Substitutions in an antibody Fv against an HTH cro/C1-type protein

We start with an antibody Fv that sits against an HTH cro/C1-type domain-containing protein from Bacillaceae, mainly through its heavy-chain loops. Every structure and outcome here is a computational prediction; nothing comes from an assay.

The target: MEDIIYIEIGKLIKKTRLLRNLTQQELSESINITRASIANIERGSQKISLYTLYQVAESLDVSPKSLLPEVEVLTKSQKNLNTDLDNLKERLTLKELEWVYQIKKKTENEGGLKDENKKEDRTES

The starting design: VH: QVQLVQSGAEVKKPGSSVKVSCKASGGNLIVLEISWVRQAPGQGLEWMGRIMPKNGDTNYAQKFQGRVTITADKSTSTAYMELSSLRSEDTAVYYCARETFNQVGYNLGRVMDVWGQGTAVTVSS VL: DIQMTQSPSSLSASVGDRVTITCRASQSISNYLSWYQQKPGKAPKLLIYAASNLQSGVPSRFSGSGSGTDFTLTITSLQPEDFATYYCQQTRSEPWTFGQGTKVEIK

This is the structural model for those sequences.
Amino acid sequence: MEDIIYIEIGKLIKKTRLLRNLTQQELSESINITRASIANIERGSQKISLYTLYQVAESLDVSPKSLLPEVEVLTKSQKNLNTDLDNLKERLTLKELEWVYQIKKKTENEGGLKDENKKEDRTES
Amino acid sequence: QVQLVQSGAEVKKPGSSVKVSCKASGGNLIVLEISWVRQAPGQGLEWMGRIMPKNGDTNYAQKFQGRVTITADKSTSTAYMELSSLRSEDTAVYYCARETFNQVGYNLGRVMDVWGQGTAVTVSS
Amino acid sequence: DIQMTQSPSSLSASVGDRVTITCRASQSISNYLSWYQQKPGKAPKLLIYAASNLQSGVPSRFSGSGSGTDFTLTITSLQPEDFATYYCQQTRSEPWTFGQGTKVEIK
Repeated sequence: MEDIIYIEIGKLIKKTRLLRNLTQQELSESINITRASIANIERGSQKISLYTLYQVAESLDVSPKSLLPEVEVLTKSQKNLNTDLDNLKERLTLKELEWVYQIKKKTENEGGLKDENKKEDRTES
Repeated sequence: QVQLVQSGAEVKKPGSSVKVSCKASGGNLIVLEISWVRQAPGQGLEWMGRIMPKNGDTNYAQKFQGRVTITADKSTSTAYMELSSLRSEDTAVYYCARETFNQVGYNLGRVMDVWGQGTAVTVSS
Repeated sequence: DIQMTQSPSSLSASVGDRVTITCRASQSISNYLSWYQQKPGKAPKLLIYAASNLQSGVPSRFSGSGSGTDFTLTITSLQPEDFATYYCQQTRSEPWTFGQGTKVEIK
């Protein structure tokens, strides 16, 4: 069984990295680990050490607490491992964030779209 | 650990411009995001806009679009806010603040957790 | 723009009192609500984020509650240093808007 804590930490790291407009490569270089390690940490397949979590938090200019899931999130996620609907909702959110990032990156290369005001504050990725 | 130090008070005539500086130190300044907030005498707080110095991306409140220009010099870790065509209504204390991210449920939300000391700008003839 | 309305605009209280300040958003902001304290001549200070989470270093006598459109800041035993102006702020949708403020004065 995968560790729910590391899956949720990985999601928070990825969301924060995208909001900071950093690539996996840029983050990995800032803390002197491989890009593959960042990718595995973000997926939750590599268990991040506490020391590395603090390095990531410093690199992303956030409190380490911002990268630690709330207990209520962990409790709900533990229950929802057996609930396909809730898993789908979470995957769509991550896909939407990645899609916005890719469009923003493509648009910056072509001098087009800017971020627009949205109901959520993560549109700056 | 991040600290923000602003330039000193200014007295300006109507129709002129003012440029306020905000120098950041400490923390990871590469991912820094700086917002500008003003407060007229005896009034509340009003968000003006923000910048990400790494790439120069800016967002402005519509009220100030066309009069405000927010820039940064990443080599000195200094953000600047320039307000043009000054009127007496622009008399205020101008603050810079670091935006960071904290958890909001399954997502991240912005907060302003570090503030500069404020710069008083007086517009009078 | 999302309008934030605080109530009351001012209040008078004594040391030891329980103080409650409310903030209402013109549309749902989920939990994207922060509370700030500002003393005269000083910059605002973050107290509460995500409606109910205490910022590090903030005394436990402060608490926040609510979600959606209605939010409350509570001080359970007012101290001399708590006489200040309090602002709510939404960060659901740009521009980040503040409430008009609630001034807490000594009685």

Numbering is sequential along each chain. HC and LC mark the binder's heavy and light chains, and unmarked residues are the target's. CDR-H1 lies over Arg20, Leu22 and Ser59 to Asp61, while CDR-H2 meets Asn21 and Glu26. CDR-H3 spans the helix from Leu12 to Arg20 and the stretch from Asp61 to Leu68. The LC contributes a hydrogen bond to Glu70.

1. We begin with HC p.Tyr106Gly in CDR-H3. The tyrosine rests against Val73 and Lys76, and its backbone hydrogen-bonds to Lys15. Carrying this substitution, the binder is probably stronger, and the mutant becomes the current lead. Glycine only grazes Leu12 and Val73, but the pose shifts: HC Lys54 bonds to the Asn21 backbone and HC Gln103 meets Ser66. Shedding the ring may let the loops settle better.

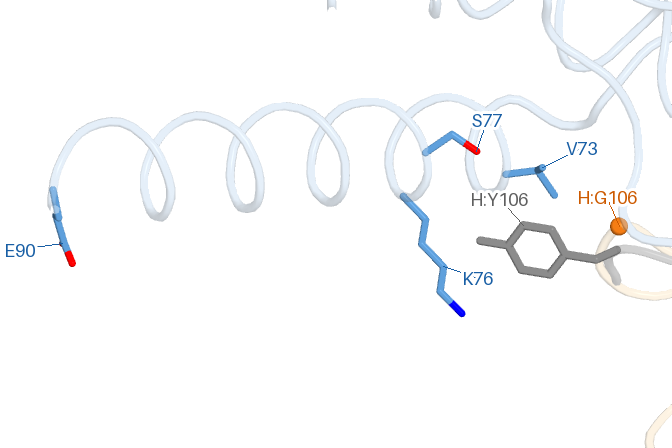
HC p.Tyr106Gly near Val73 and Lys76, with the old side chain gray, the new one orange and target residues blue. Throughout, dashed lines are the polar contacts of just the one model drawn; the description keeps to bonds found in a majority of the models.

2. Next come HC p.Pro53Phe, at a CDR-H2 position without steady target contact, and HC p.Asn107Asp, where asparagine hydrogen-bonds to Lys15. When both are introduced, the predicted complex is tighter, so we carry both forward. HC Asp107 forms a salt bridge with Lys15, while HC Phe53 stays off the target. The pose moves again, bringing HC Arg110 near Arg20. The new charge pair is a plausible cause, though untested alone.

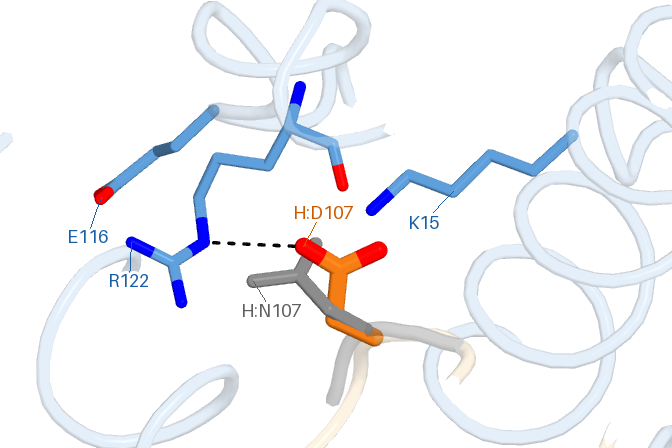
HC p.Asn107Asp beside Lys15.

3. Now take HC p.Asn102Glu, HC p.Gln103Asn and LC p.Trp96Phe. HC Asn102 hydrogen-bonds to Ser66, HC Gln103 touches Leu12 and bonds to the Leu68 backbone, and LC Trp96 has no stable contact. The change is predicted to help binding, and all three join the current lead. HC Glu102 keeps Ser66 and adds a salt bridge to Lys65. HC Asn103 keeps its backbone bond and leans on Ser66, while LC Phe96 remains clear. In the shifted pose, LC Tyr49 also meets Lys65. Engaging that lysine may explain the gain.

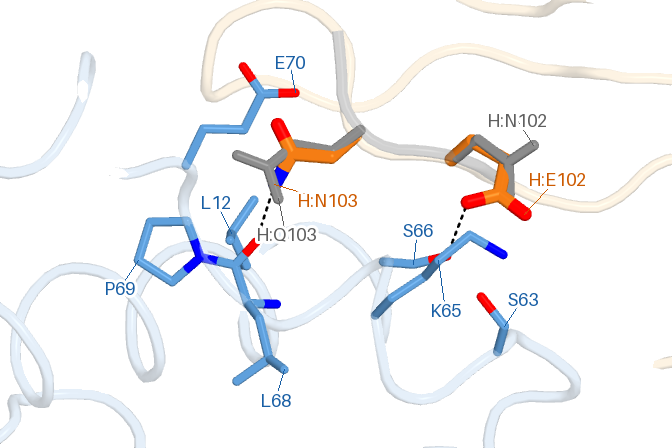
HC p.Asn102Glu and HC p.Gln103Asn near Lys65, Ser66 and Leu68.

4. HC p.Asn103Gln replaces the residue against Ser66 and Leu68, and HC p.Gly106Ala the glycine grazing Leu12 and Val73. With this pair, the binder is probably about as strong as the current lead, which stays. Glutamine adds Leu12 and a bond to the Lys65 backbone; alanine touches Val73 and bonds to Lys15 through its backbone. More contacts need not mean a better design.

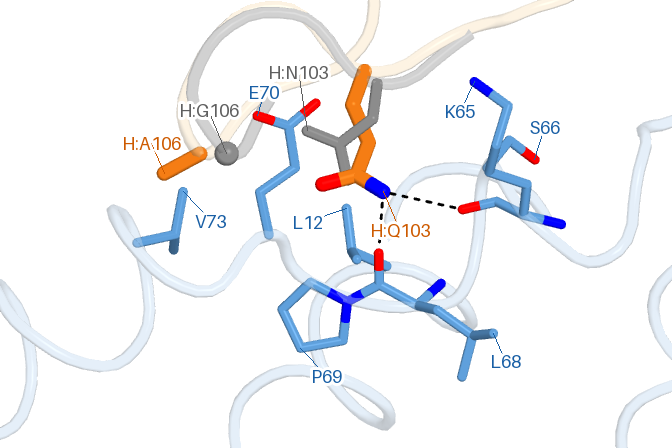
HC p.Asn103Gln and HC p.Gly106Ala among Leu12, Lys65, Leu68 and Val73.

5. HC p.Thr100Pro alters a CDR-H3 residue that hydrogen-bonds to the Asp61 backbone. When proline is introduced, the modelled complex is much weaker, and we keep the current lead. That bond disappears, along with the HC Glu102 salt bridge and the HC Met52 contact with Arg20. Proline cannot donate a hydrogen bond and may also distort the loop.

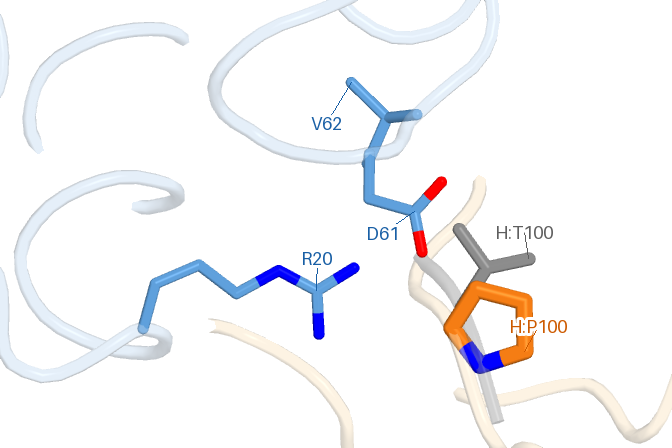
HC p.Thr100Pro near Arg20, Asp61 and Val62.

6. Consider HC p.Arg110Met with LC p.Tyr49Glu. The arginine sits near the like-charged Arg20, and the framework tyrosine lies against Lys65. The change is expected to hurt binding, so we drop it. Neither new residue holds a target contact, and HC Glu102 loses its salt bridge. Releasing Lys65 may outweigh any relief from repulsion.

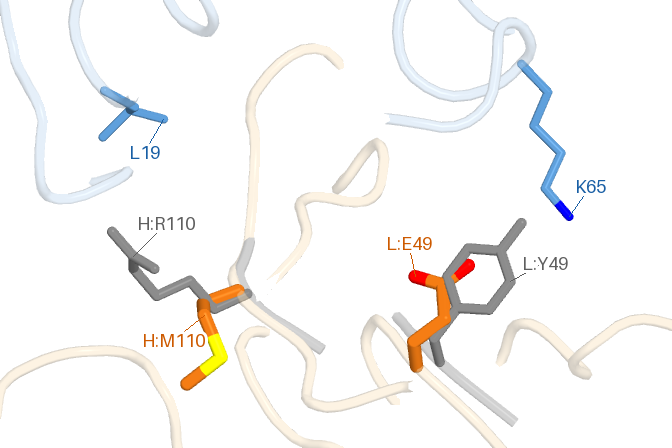
LC p.Tyr49Glu and HC p.Arg110Met, with Leu19 and Lys65.

7. HC p.Glu33Met replaces the CDR-H1 salt-bridge partner of Arg20, and HC p.Asn55Lys a residue that brushes Asn21. Carrying these, the binder is probably far weaker than the current lead. Methionine lies against Arg20 and lysine against Asn21, while HC Lys54 loses its bond to the Asn21 backbone. Leaving Arg20 without its countercharge is a likely cost, although the pair is not separated.

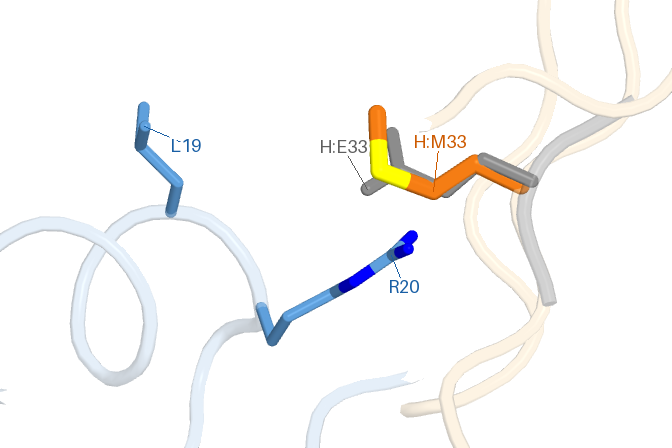
HC p.Glu33Met beside Leu19 and Arg20.

8. HC p.Arg98Leu changes the base of CDR-H3, where arginine forms a salt bridge with Asp61. When leucine is introduced, the predicted complex is much weaker. Leucine scarcely reaches Asp61, and no other contact is lost. That points to the charge pair itself as important.

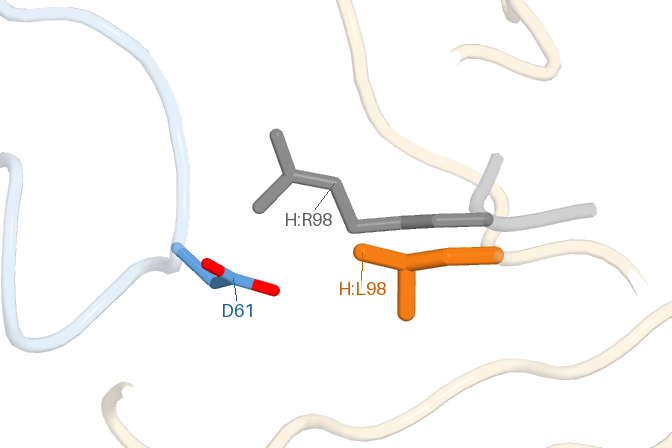
HC p.Arg98Leu facing Asp61.

9. With HC p.Asn103Tyr we return to the residue that touches Ser66 and bonds to the Leu68 backbone. The change is predicted to hurt binding. The ring spreads across Leu12, Ser66, Pro69 and Glu70, but the backbone bond goes, and both HC Glu102 and LC Tyr49 release Lys65. An amide, whether asparagine or glutamine, seems to suit this spot better.

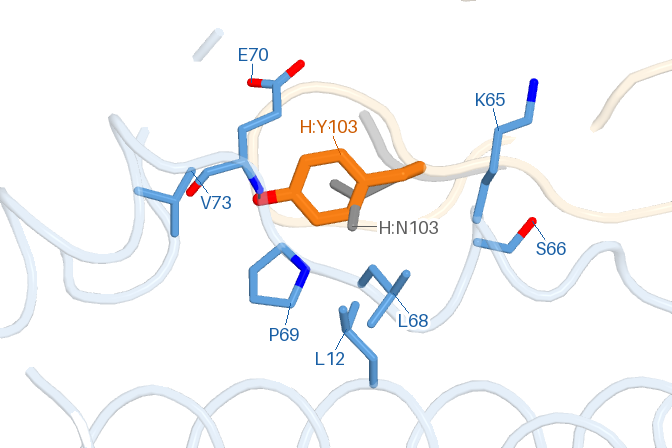
HC p.Asn103Tyr among Leu12, Ser66, Leu68, Pro69 and Glu70.

10. Here we combine HC p.Asn28Asp, HC p.Val31Ile and LC p.Asn53Val. HC Asn28 bonds to the Ser59 backbone, HC Val31 nestles among Arg20, Leu22, Leu60 and Asp61, and LC Asn53 skims Glu70. This mutant is probably a far weaker binder than the current lead. Isoleucine keeps valine's neighbours and LC Val53 only brushes Lys65, but aspartate loses the Ser59 bond. The main Lys65 contacts go too. An acid may be unwelcome near Glu58 and Asp61, though we cannot apportion the loss.

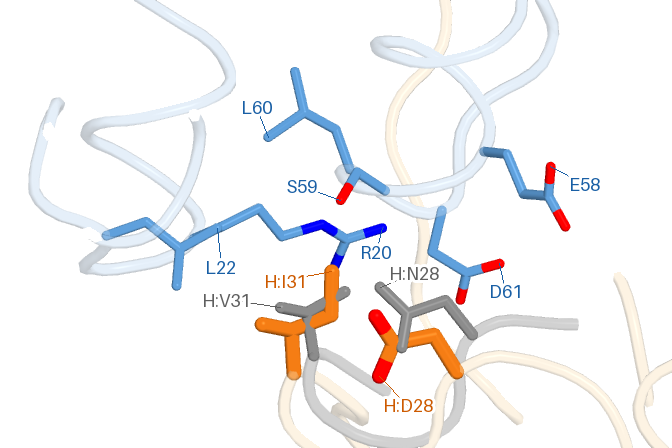
HC p.Val31Ile and HC p.Asn28Asp near Arg20, Leu22, Glu58, Ser59 and Asp61.

11. Now we have HC p.Val31Trp, HC p.Lys54Gln and HC p.Asn103Leu. The valine lies by Leu22 and Leu60, the lysine binds Asn21 and Glu26 across Leu22, and the asparagine bonds to Leu68. When these are introduced, the complex is expected to be much weaker. No reliable pose emerges, so we have no contacts to read. Crowding by tryptophan and the removal of polar partners are both possibilities.

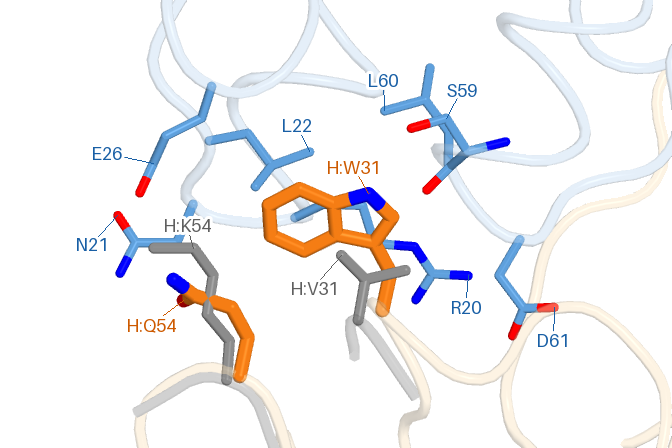
HC p.Val31Trp and HC p.Lys54Gln overlaid on the current lead's pose, near Arg20, Leu22, Glu26 and Leu60.

12. Next are HC p.Met52Glu, HC p.Gly106Leu and HC p.Asp107Gly. Methionine covers Arg20 and Asn21, glycine grazes Leu12 and Val73, and aspartate pairs with Lys15. The change is predicted to hurt binding badly. In a shifted pose, HC Glu52 bonds to Asn21 and pairs with Lys119, while HC Leu106 and HC Gly107 hardly reach Lys15. The new salt bridge apparently cannot offset the lost one and the lost packing.

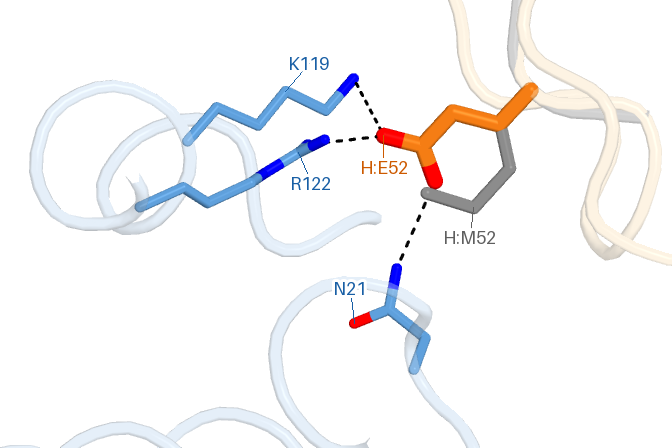
HC p.Met52Glu near Asn21, Lys119 and Arg122, with the old binder overlaid on the new pose.

13. Take HC p.Lys54Tyr, HC p.Asn55Met and HC p.Phe101Val. The lysine pairs with Glu26, the asparagine brushes Asn21, and the phenylalanine lies against Leu19, Arg20 and Val62. Carrying all three, the binder is probably far weaker. The model finds no dependable pose. Removing a charge pair and a central aromatic ring together could explain that, but this is conjecture.

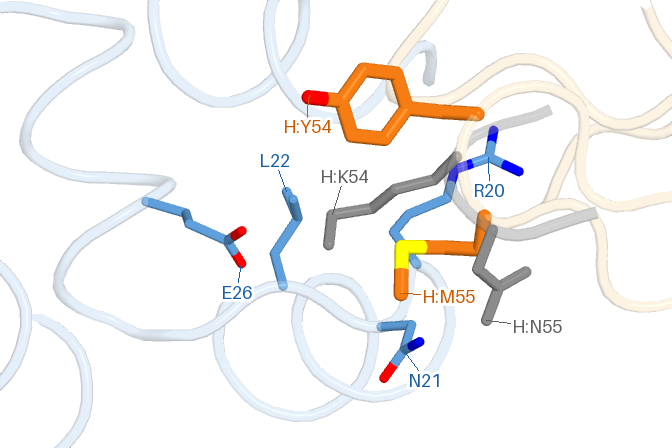
HC p.Lys54Tyr and HC p.Asn55Met overlaid on the current lead's pose, near Asn21, Leu22 and Glu26.

14. This mutant carries HC p.Lys54Arg, HC p.Glu99Asp and HC p.Thr100Ile. The lysine holds Asn21 and Glu26, the glutamate skims Arg20, and the threonine bonds to the Asp61 backbone. With these introduced, the computed complex is much weaker. Arginine preserves most of lysine's contacts, and aspartate still skims Arg20. Isoleucine, however, loses the Asp61 bond, HC Phe101 leaves Val62 and Ser66, and HC Glu102 loses its salt bridge. As with proline, we may be missing the threonine hydroxyl.

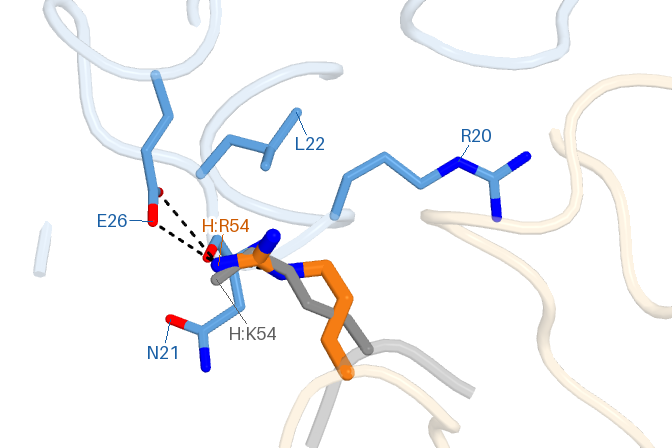
HC p.Lys54Arg near Asn21, Leu22 and Glu26.

15. We combine HC p.Val31Trp, at the site by Leu22 and Leu60, with HC p.Leu32Tyr and HC p.Asn55Thr, whose old residues lightly touch Asp61 and Asn21 respectively. The change is expected to hurt binding severely, and the pose is unresolved. Both mutants with HC Trp31 behave this way, which suggests crowding without isolating it.

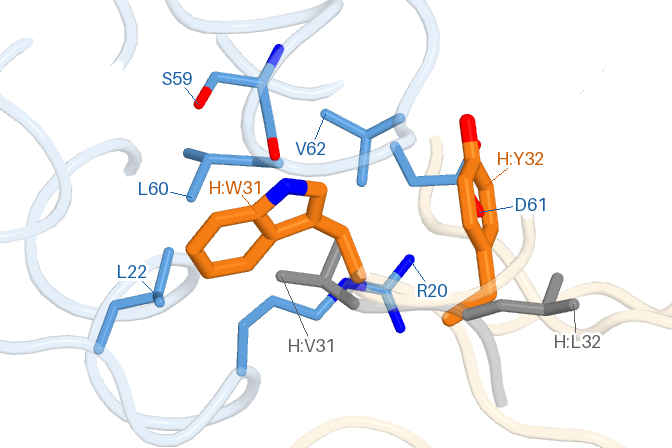
HC p.Val31Trp and HC p.Leu32Tyr overlaid on the current lead's pose, near Arg20, Leu22, Leu60 and Asp61.

16. Now HC p.Leu32Tyr accompanies HC p.Arg110Val. The leucine grazes Asp61, and the arginine sits near Arg20. Carrying this pair, the binder is probably weaker than the current lead. Tyrosine settles against Asp61 and valine has no steady contact. HC Val31 loses Asp61, HC Met52 loses Arg20, and LC Tyr49 loses Lys65. Both mutants lacking HC Arg110 fare worse, so it may support the loop, but each has another substitution.

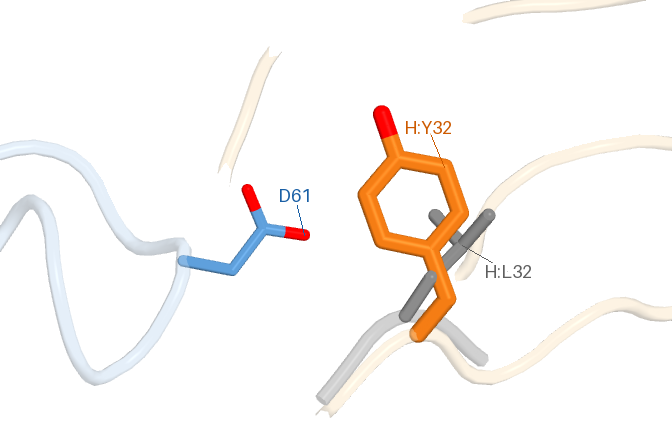
HC p.Leu32Tyr beside Asp61.

17. HC p.Glu102Asp shortens the side chain that pairs with Lys65 and hydrogen-bonds to Ser66. When aspartate is introduced, the predicted complex is weaker, and the current lead stays. The pose shifts, and the Ser66 bond survives without the salt bridge. Asparagine also reached only Ser66, so this position seems to need both charge and length.

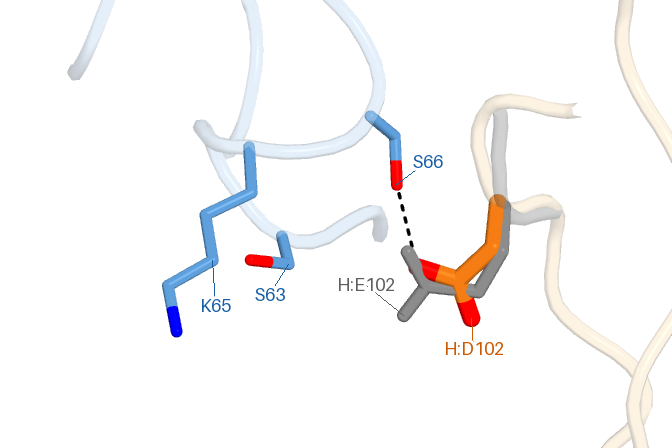
HC p.Glu102Asp near Ser63, Lys65 and Ser66.

The best design overall is mutant 3, with a confidently modelled interface and far better predicted binding than the start. It carries HC p.Pro53Phe, p.Asn102Glu, p.Gln103Asn, p.Tyr106Gly and p.Asn107Asp, plus LC p.Trp96Phe.

Its sequence: VH: QVQLVQSGAEVKKPGSSVKVSCKASGGNLIVLEISWVRQAPGQGLEWMGRIMFKNGDTNYAQKFQGRVTITADKSTSTAYMELSSLRSEDTAVYYCARETFENVGGDLGRVMDVWGQGTAVTVSS VL: DIQMTQSPSSLSASVGDRVTITCRASQSISNYLSWYQQKPGKAPKLLIYAASNLQSGVPSRFSGSGSGTDFTLTITSLQPEDFATYYCQQTRSEPFTFGQGTKVEIK

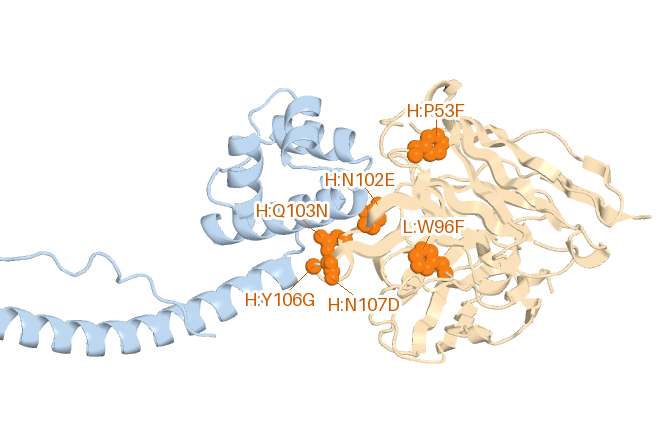
The final complex, with the target pale blue, the binder pale orange and side chains that differ from the start as orange spheres.

So what does this target want? The predictions favor matched charges: HC Glu33 for Arg20, HC Lys54 for Glu26, HC Arg98 for Asp61, HC Glu102 for Lys65 and HC Asp107 for Lys15. They favor polar side chains that bond to the target's backbone: HC Asn28, HC Thr100 and an amide at HC 103. Packing comes from HC Val31, HC Met52, HC Phe101, HC Leu108 and LC Tyr49, with a small residue preferred at HC 106.

Single substitutions argue most directly against leucine at HC 98, proline at HC 100, aspartate at HC 102 and tyrosine at HC 103 or 106. Combined ones caution against tryptophan at HC 31 and against trading established salt bridges for extra packing.